# Swapping side chains on a minibinder for an L,D-transpeptidase

The target was the L,D-transpeptidase from Schlegelella koreensis.

Target sequence: MLASTYAPDARPAPATASIGRTIGAAPAARPAEAPRRSPRVADFGQEPLSDDARAIASWVVDAADNRGLPFAIVDKVNARVAVFNPDGRIAASTPALLGLARGDDSVPGIGERKISDIKPHERTTPAGRFVAEIGVNANGEDILWVDYDAAVSMHRVRNGNKAERRLQRLATATVADNRISYGCINLPVAFYEQYIKRLFEARGGIVYVLPETRPVLAQFGAYRVASATP

Starting binder: MREKLKFDSAARRAMFRDPESFAEELIEIAEENPGVPVSDLFETSDSLIRLLEEGLKALSKRGKGDAVKVLARLLLQFFDRV

This is the structural model for those sequences.
Amino acid sequence: MLASTYAPDARPAPATASIGRTIGAAPAARPAEAPRRSPRVADFGQEPLSDDARAIASWVVDAADNRGLPFAIVDKVNARVAVFNPDGRIAASTPALLGLARGDDSVPGIGERKISDIKPHERTTPAGRFVAEIGVNANGEDILWVDYDAAVSMHRVRNGNKAERRLQRLATATVADNRISYGCINLPVAFYEQYIKRLFEARGGIVYVLPETRPVLAQFGAYRVASATP
Amino acid sequence: MREKLKFDSAARRAMFRDPESFAEELIEIAEENPGVPVSDLFETSDSLIRLLEEGLKALSKRGKGDAVKVLARLLLQFFDRV
């Protein structure tokens, strides 16, 4: 058998009952005893995170959805990536380049297509929870594989096609300017090396790509965590 | 052989962790099924089938160690995105 059972399950199966329709069910995913269970709280430091990114990171930490691994939040609406230590303390955040097309899904089979056959409107960065691992590319560089089915990775920005001005786009404050890739998430070189490689190389981690066409909590089956004052 | 092998997420994870070991497994599958077309061994896109055919055919004329490295590089190039 060529393929082994390497596939980590994307997520634990949803609760057996339908979400939100199970009337009277306590937050079953929460092992809680009020009031002595304070939420496990993410720490955002001074990093500029959107409300959606904060909500998902807070849920990840409180639910331990990252399973003790480092994790990253990819905020497509704002073209930013935030990286967190396993304990929920933010390490850093940065602007990022994303897929050219707006959207939360990959065309089926896109990961098995030649890159030259991928049309502009198909170049999405898919939303989801991805178990990510460092691998190598054809040039021997390490990259973080995110969505194996769509061949989407997180990697250092490259300047191989100068007409696309990727380094310049990444340097601007303009969010719309950061849509150019075939779906991969491009980061400043120093940020990738200092935070992605260093944190993910030992055990991998979890990448949460936030949707831009659907509600963020629904995407992950997440709940709001009661705010703790900083 | 009726059952094709898929390039699913598990296969791709194995490939990216250790491309040469993965390529060696593909070569071994082909060696265990002489005369069977690649399109009957693997379920994937036409483009990837053609790449596998090229790699495996060239491998019949070289040592297995060299063939493994060539196939591993071809696979990494195919899945490289930007």

Nothing was measured in a lab: every structure and outcome here is a computed prediction.

## Design 1: S9K and T44K

The binder's Ser9, in helix 1, grazed the target's Tyr148 and Asp149, while Thr44, in a loop, hydrogen-bonded to the target's Glu112. Swapping both for lysine was predicted to make the binder less potent than the starting design.

Lys9 packed against Tyr148 and Asp149, but Lys44 hardly reached Glu112, and the binder's Arg13 and Ser45 each lost a hydrogen bond. Those losses may have outweighed the new packing, though neither swap can be blamed individually.

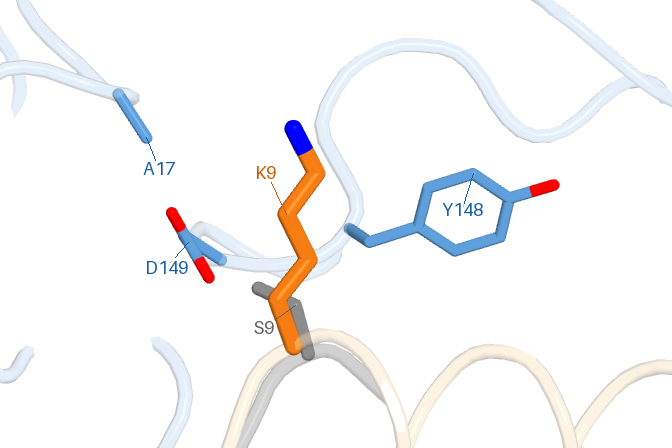
S9K beside the target's Tyr148 and Asp149, with the old side chain in gray, the new one in orange and target residues in blue. The close-ups each come from a single predicted structure, whose polar contacts are dashed; some don't hold up in repeat predictions, and the text doesn't count them.

## Design 2: F78T

Phe78, in the binder's helix 4, lay against the target's Glu112, Arg113 and Lys114. Against the starting design, F78T came out far weaker in the prediction.

The variant could not be placed on the target with confidence. A small, polar threonine probably could not replace a broad ring resting on the greasy stems of those charged residues.

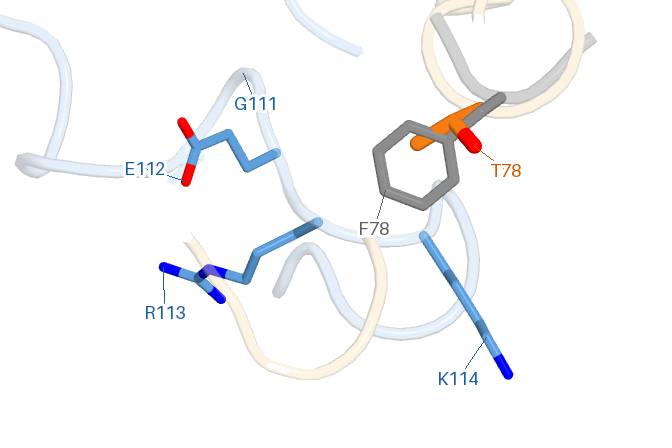
F78T with the target's Glu112, Arg113 and Lys114.

## Design 3: L76I and V82W

Leu76, in helix 4, packed against the target's Val136, Asn137 and Ala138. The binder's last residue, Val82, touched the target's Arg158 and Tyr182, sharing a backbone hydrogen bond with the latter. Together, L76I and V82W seemed to diminish predicted affinity.

Ile76 lost Val136, and Trp82 left Tyr182 for the target's Asn161 and Arg166 while keeping Arg158. Either change could have been costly.

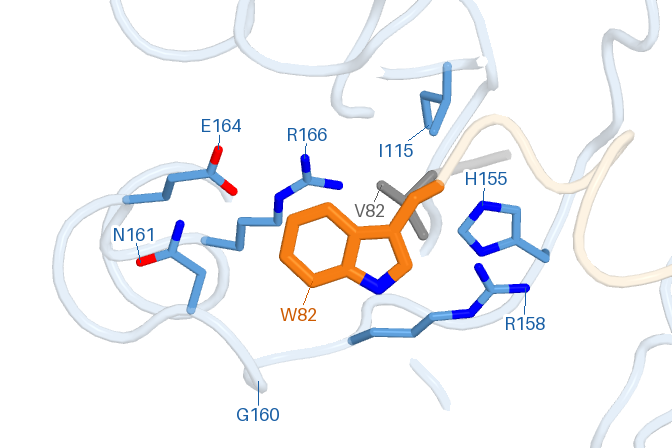
V82W near the target's Arg158, Asn161 and Arg166.

## Design 4: R13D

Arg13, in helix 1, formed a salt bridge with the target's Glu133, hydrogen-bonded to the Val131 backbone and leaned on Tyr148. R13D was predicted to leave the binder far less potent than the starting design.

No reliable binding arrangement emerged. Aspartate is short and negative, so it likely gave up arginine's reach while repelling Glu133.

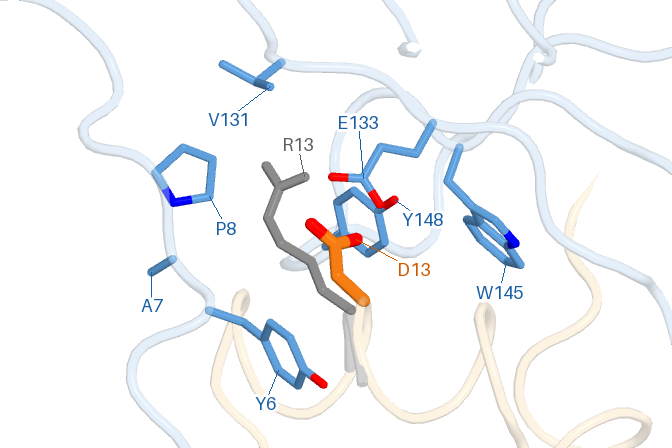
R13D, laid onto the earlier design's pose, near the target's Val131, Glu133 and Tyr148.

## Design 5: F7Y and S9Y

The binder's Phe7, in a loop, only brushed the target's Glu112, much as Ser9 brushed Tyr148 and Asp149. Compared with the starting design, modelled binding with tyrosine at both positions was far weaker.

The complex had no dependable structure. Crowding at position 9 is conceivable, but such light original contacts don't explain so large a drop.

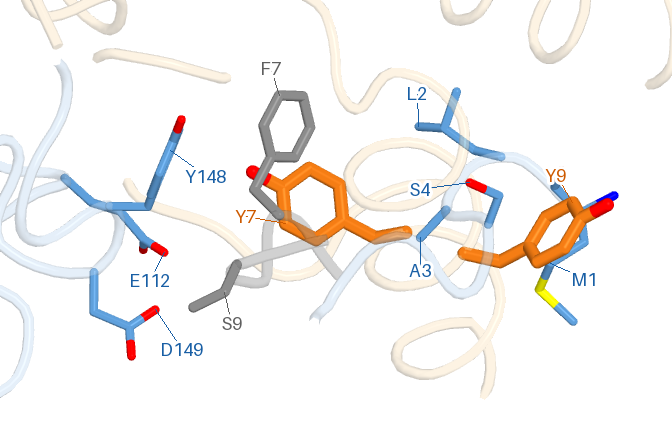
F7Y and S9Y, laid onto the earlier design's pose, with the target's Glu112, Tyr148 and Asp149.

## Design 6: R73K

Arg73, in helix 4, hydrogen-bonded to the backbone of the target's Ala138. R73K appeared to enhance predicted affinity, and this became the best design so far.

Lys73 only skimmed Ala138, and the binder's Leu76 lost its packing on the target's Val136. The contacts don't account for the gain.

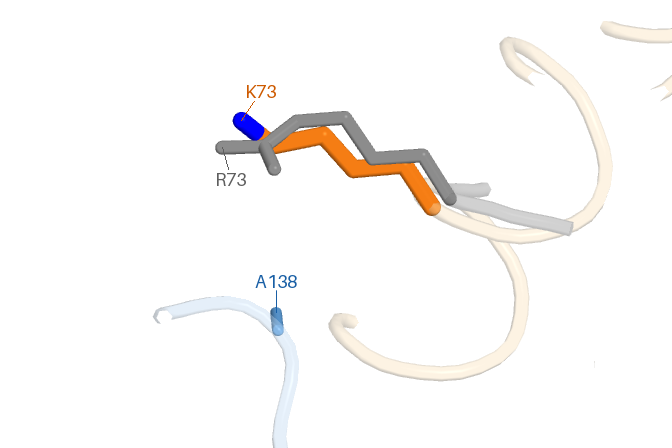
R73K beside the target's Ala138.

## Design 7: F16M

Phe16, in helix 1, packed against the target's Trp145 and Tyr148. F16M was expected to leave the binder about as potent as the best design so far, and was not kept.

Met16 touched the same residues, suggesting that a flexible nonpolar chain could cover this aromatic patch as well as a ring.

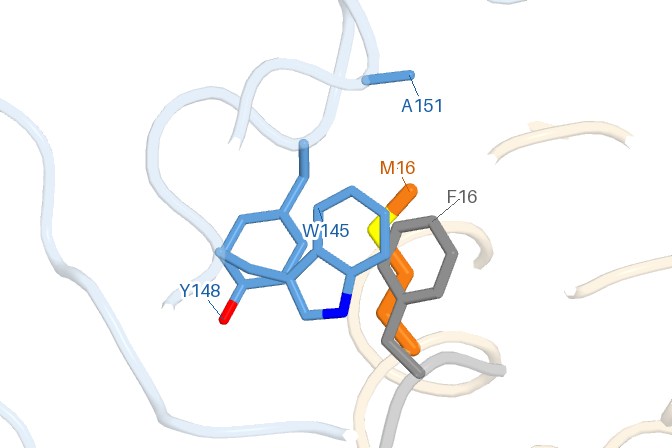
F16M against the target's Trp145 and Tyr148.

## Design 8: R12K

Arg12, in helix 1, made a salt bridge with the target's Glu112, packed on Gly111, Tyr148 and Asp149, and hydrogen-bonded to the backbone of the last two. Against the best design so far, R12K was computed to bind more strongly, so it was carried forward with R73K.

Lys12 kept the salt bridge and hydrogen bonds but packed only on Tyr148. Meanwhile, the binder's Phe7 and Phe79 settled against Glu112. The slimmer lysine may have made room for them while supplying the same charge.

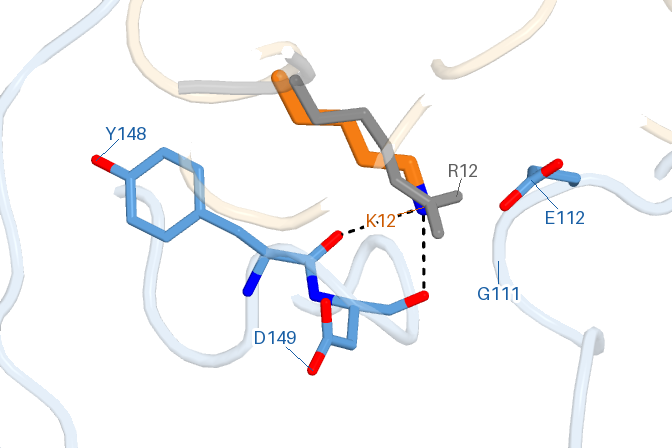
R12K among the target's Gly111, Glu112, Tyr148 and Asp149.

## Design 9: F16V

The binder's Phe16 still rested on the target's Trp145 and Tyr148. F16V seemed to leave predicted affinity intact, and the best design so far stood.

Val16 reached both rings, although the binder's Ser9 and Lys12 lost hydrogen bonds to the target's Asp149 and Tyr148, respectively. Even a small nonpolar side chain apparently sufficed here.

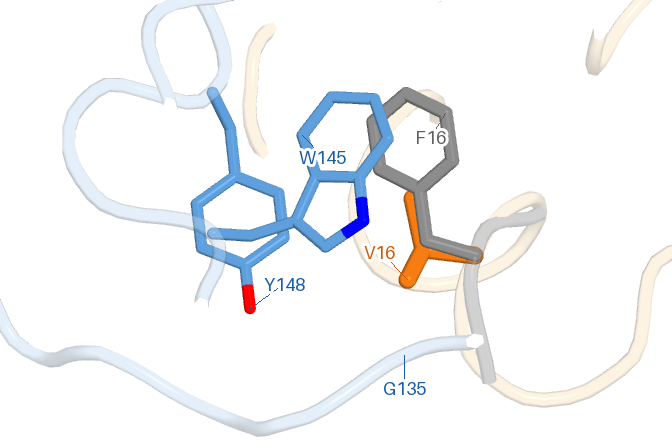
F16V with the target's Trp145 and Tyr148.

## Design 10: P19R

Pro19, in helix 2, now made only glancing contact with the target's Val136. P19R was predicted to render the binder far less potent than the best design so far.

Arg19 found no lasting partner on the target. Lost contact explains little here; perhaps proline's rigidity helped set the start of helix 2.

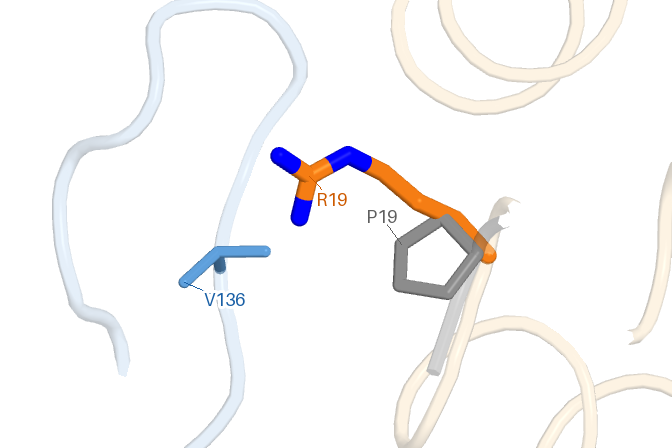
P19R near the target's Val136.

## Design 11: F16R

This swap put arginine in place of the binder's Phe16, against the target's Trp145 and Tyr148. Next to the best design so far, its modelled binding was weaker.

Arg16 kept that packing and hydrogen-bonded to the Tyr148 backbone, but the binder's Lys12 lost its own bond there, and Phe7 and Phe79 came off the target's Glu112. Since methionine and valine were tolerated, the likely problem was a charged group on a nonpolar patch.

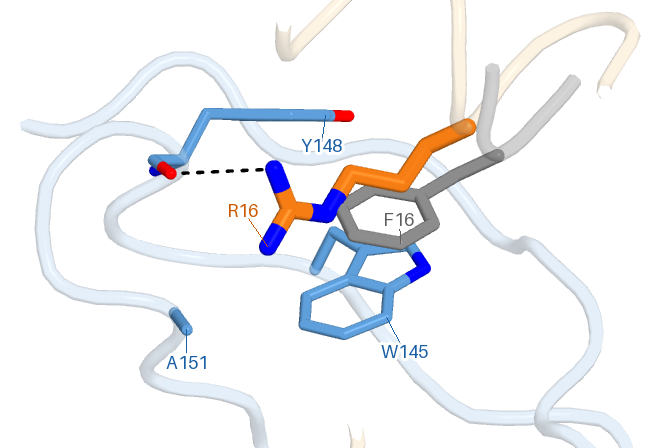
F16R against the target's Trp145 and Tyr148.

## Design 12: D80E

Asp80, in the binder's tail, formed a salt bridge with the target's Arg158. D80E appeared to leave computed affinity about the same, and was not adopted.

Glu80 kept the bridge and added packing on the target's Asn137, while the binder's Val82 slipped off Arg158. Charge probably mattered more than length.

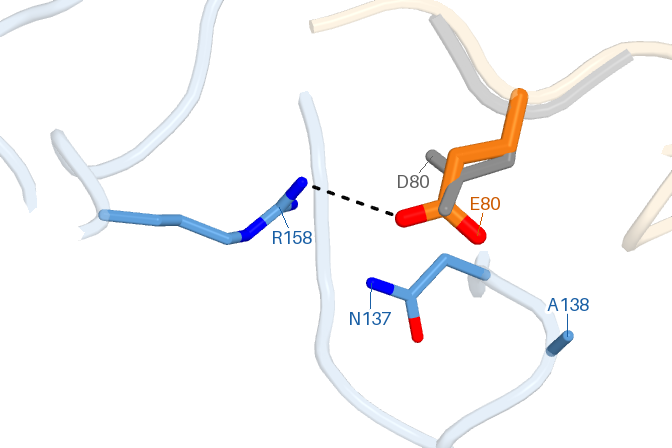
D80E with the target's Asn137 and Arg158.

## Design 13: F7Y

By now the binder's Phe7 packed against the target's Glu112. F7Y on its own was predicted to make the binder less potent than the best design so far.

Tyr7 still packed there, but the binder's Thr44 and Phe79 lost their hold on Glu112. The binder's Lys12 gained a salt bridge with the target's Asp149 and lost its hydrogen bond to Tyr148. The added hydroxyl may have unsettled this closely fitted cluster.

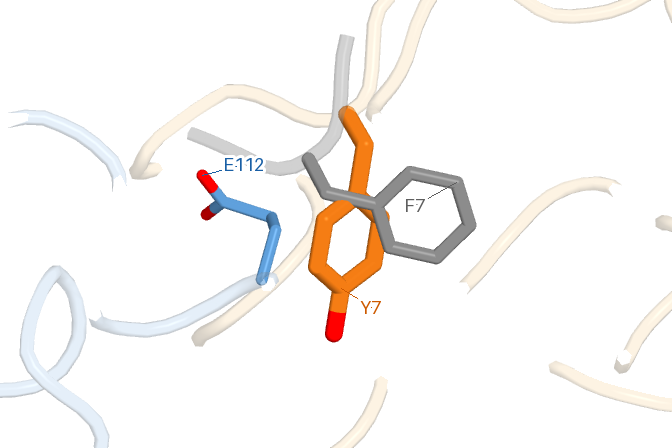
F7Y beside the target's Glu112.

## Design 14: F79L

Phe79, in helix 4, packed on the target's Gly111 and Glu112. Against the best design so far, F79L was weaker in the prediction.

Leu79 merely brushed those residues and the target's Trp145 and Ala151, and the binder's Ser9 and Lys12 each lost a hydrogen bond. Leucine was probably too small to fill the ring's space.

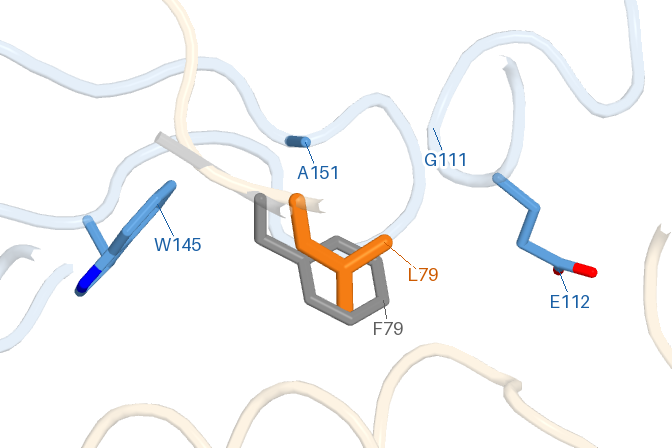
F79L among the target's Gly111, Glu112, Trp145 and Ala151.

## Design 15: F78L

The binder's Phe78 spanned the target's Glu112, Arg113 and Lys114. F78L seemed to diminish predicted affinity sharply.

Leu78 held only Glu112, and the binder's Lys12 lost its hydrogen bonds to the target's backbone. New contacts with the target's Val136 and Ala151 evidently did not compensate. Taken with F78T, this suggested that the position needed a large, flat ring, and that being nonpolar was not enough.

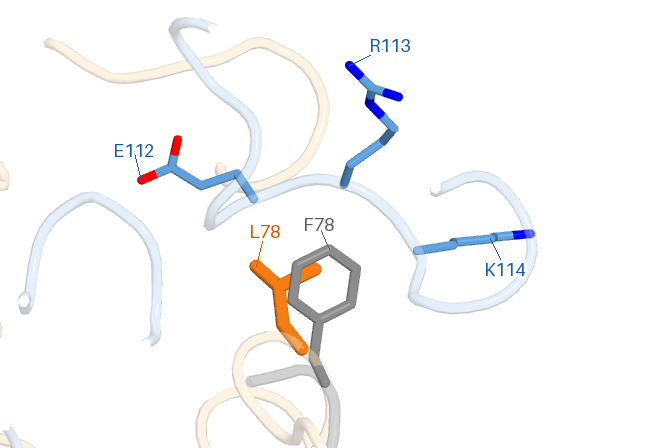
F78L with the target's Glu112, Arg113 and Lys114.

## Design 16: S47A and V82P

Ser47, in helix 3, lightly touched the target's Lys114 and Asp117. The binder's Val82 packed on the target's Arg158, Arg166 and Tyr182, with a backbone hydrogen bond to Tyr182. Together, S47A and V82P were predicted to make the binder more potent than the best design so far, and both were kept.

Ala47 packed against Lys114, while Pro82 retained only its packing on Tyr182. Alanine may have steadied its helix, or proline stiffened the tail, but the swaps were never tested separately.

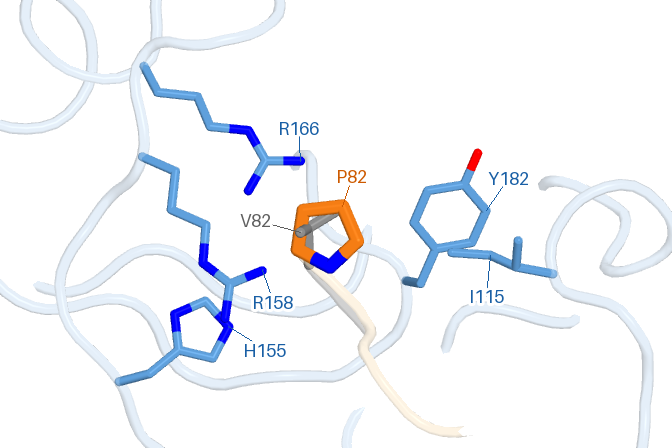
V82P near the target's Arg158, Arg166 and Tyr182.

## Design 17: R17N and L76M

Arg17, in helix 1, formed a salt bridge with the target's Glu133, and the binder's Leu76 packed on the target's Asn137 and Ala138. Compared with the best design so far, R17N with L76M gave weaker computed binding.

Met76 kept leucine's partners, whereas Asn17 offered Glu133 only a neutral hydrogen bond. The lost charge pairing is a plausible cause, though methionine may have contributed.

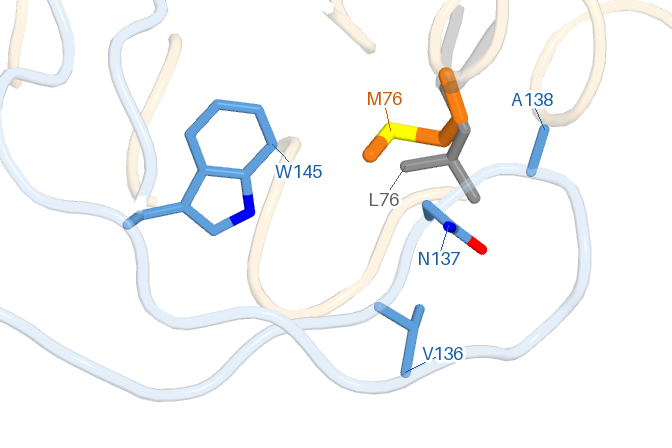
L76M beside the target's Val136, Asn137 and Ala138.

## The final design

The best overall was Design 16, carrying R12K, S47A, R73K and V82P. It had a confidently modelled interface and was predicted to bind far better than the starting design.

Final binder: MREKLKFDSAAKRAMFRDPESFAEELIEIAEENPGVPVSDLFETSDALIRLLEEGLKALSKRGKGDAVKVLAKLLLQFFDRP

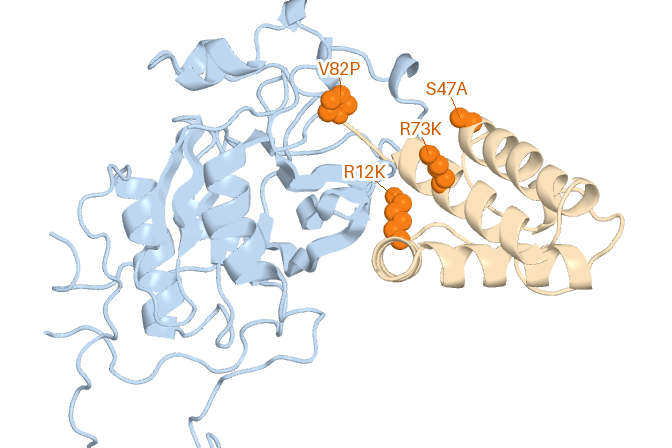
The whole final complex, with the target in pale blue, the binder in pale orange and side chains that differ from the start as orange spheres.

## What this target wants from a binder

The predictions favored positive charges along the binder's helix 1, facing the target's acidic residues: lysine at 12 for Glu112, and arginine at 13 and probably 17 for Glu133. Binder position 16 suited a nonpolar side chain, whether phenylalanine, methionine or valine, against the target's Trp145 and Tyr148.

Around the target's stretch from Gly111 to Lys114, they favored phenylalanine at binder positions 7, 79 and especially 78. In the binder's tail, either acidic residue at 80 could pair with the target's Arg158. The binder's Arg81 hydrogen-bonded to the backbone of the target's Ile110, Gly111 and Arg113, but was never varied. Lysine was preferred at binder position 73, as was the combination of Ala47 and Pro82.

The predictions argued most strongly against shrinking the binder's Phe78, reversing the charge at 13, replacing Pro19 with arginine, or placing tyrosine at both 7 and 9. Arginine at 16, tyrosine at 7 alone and leucine at 79 carried smaller but clear predicted costs.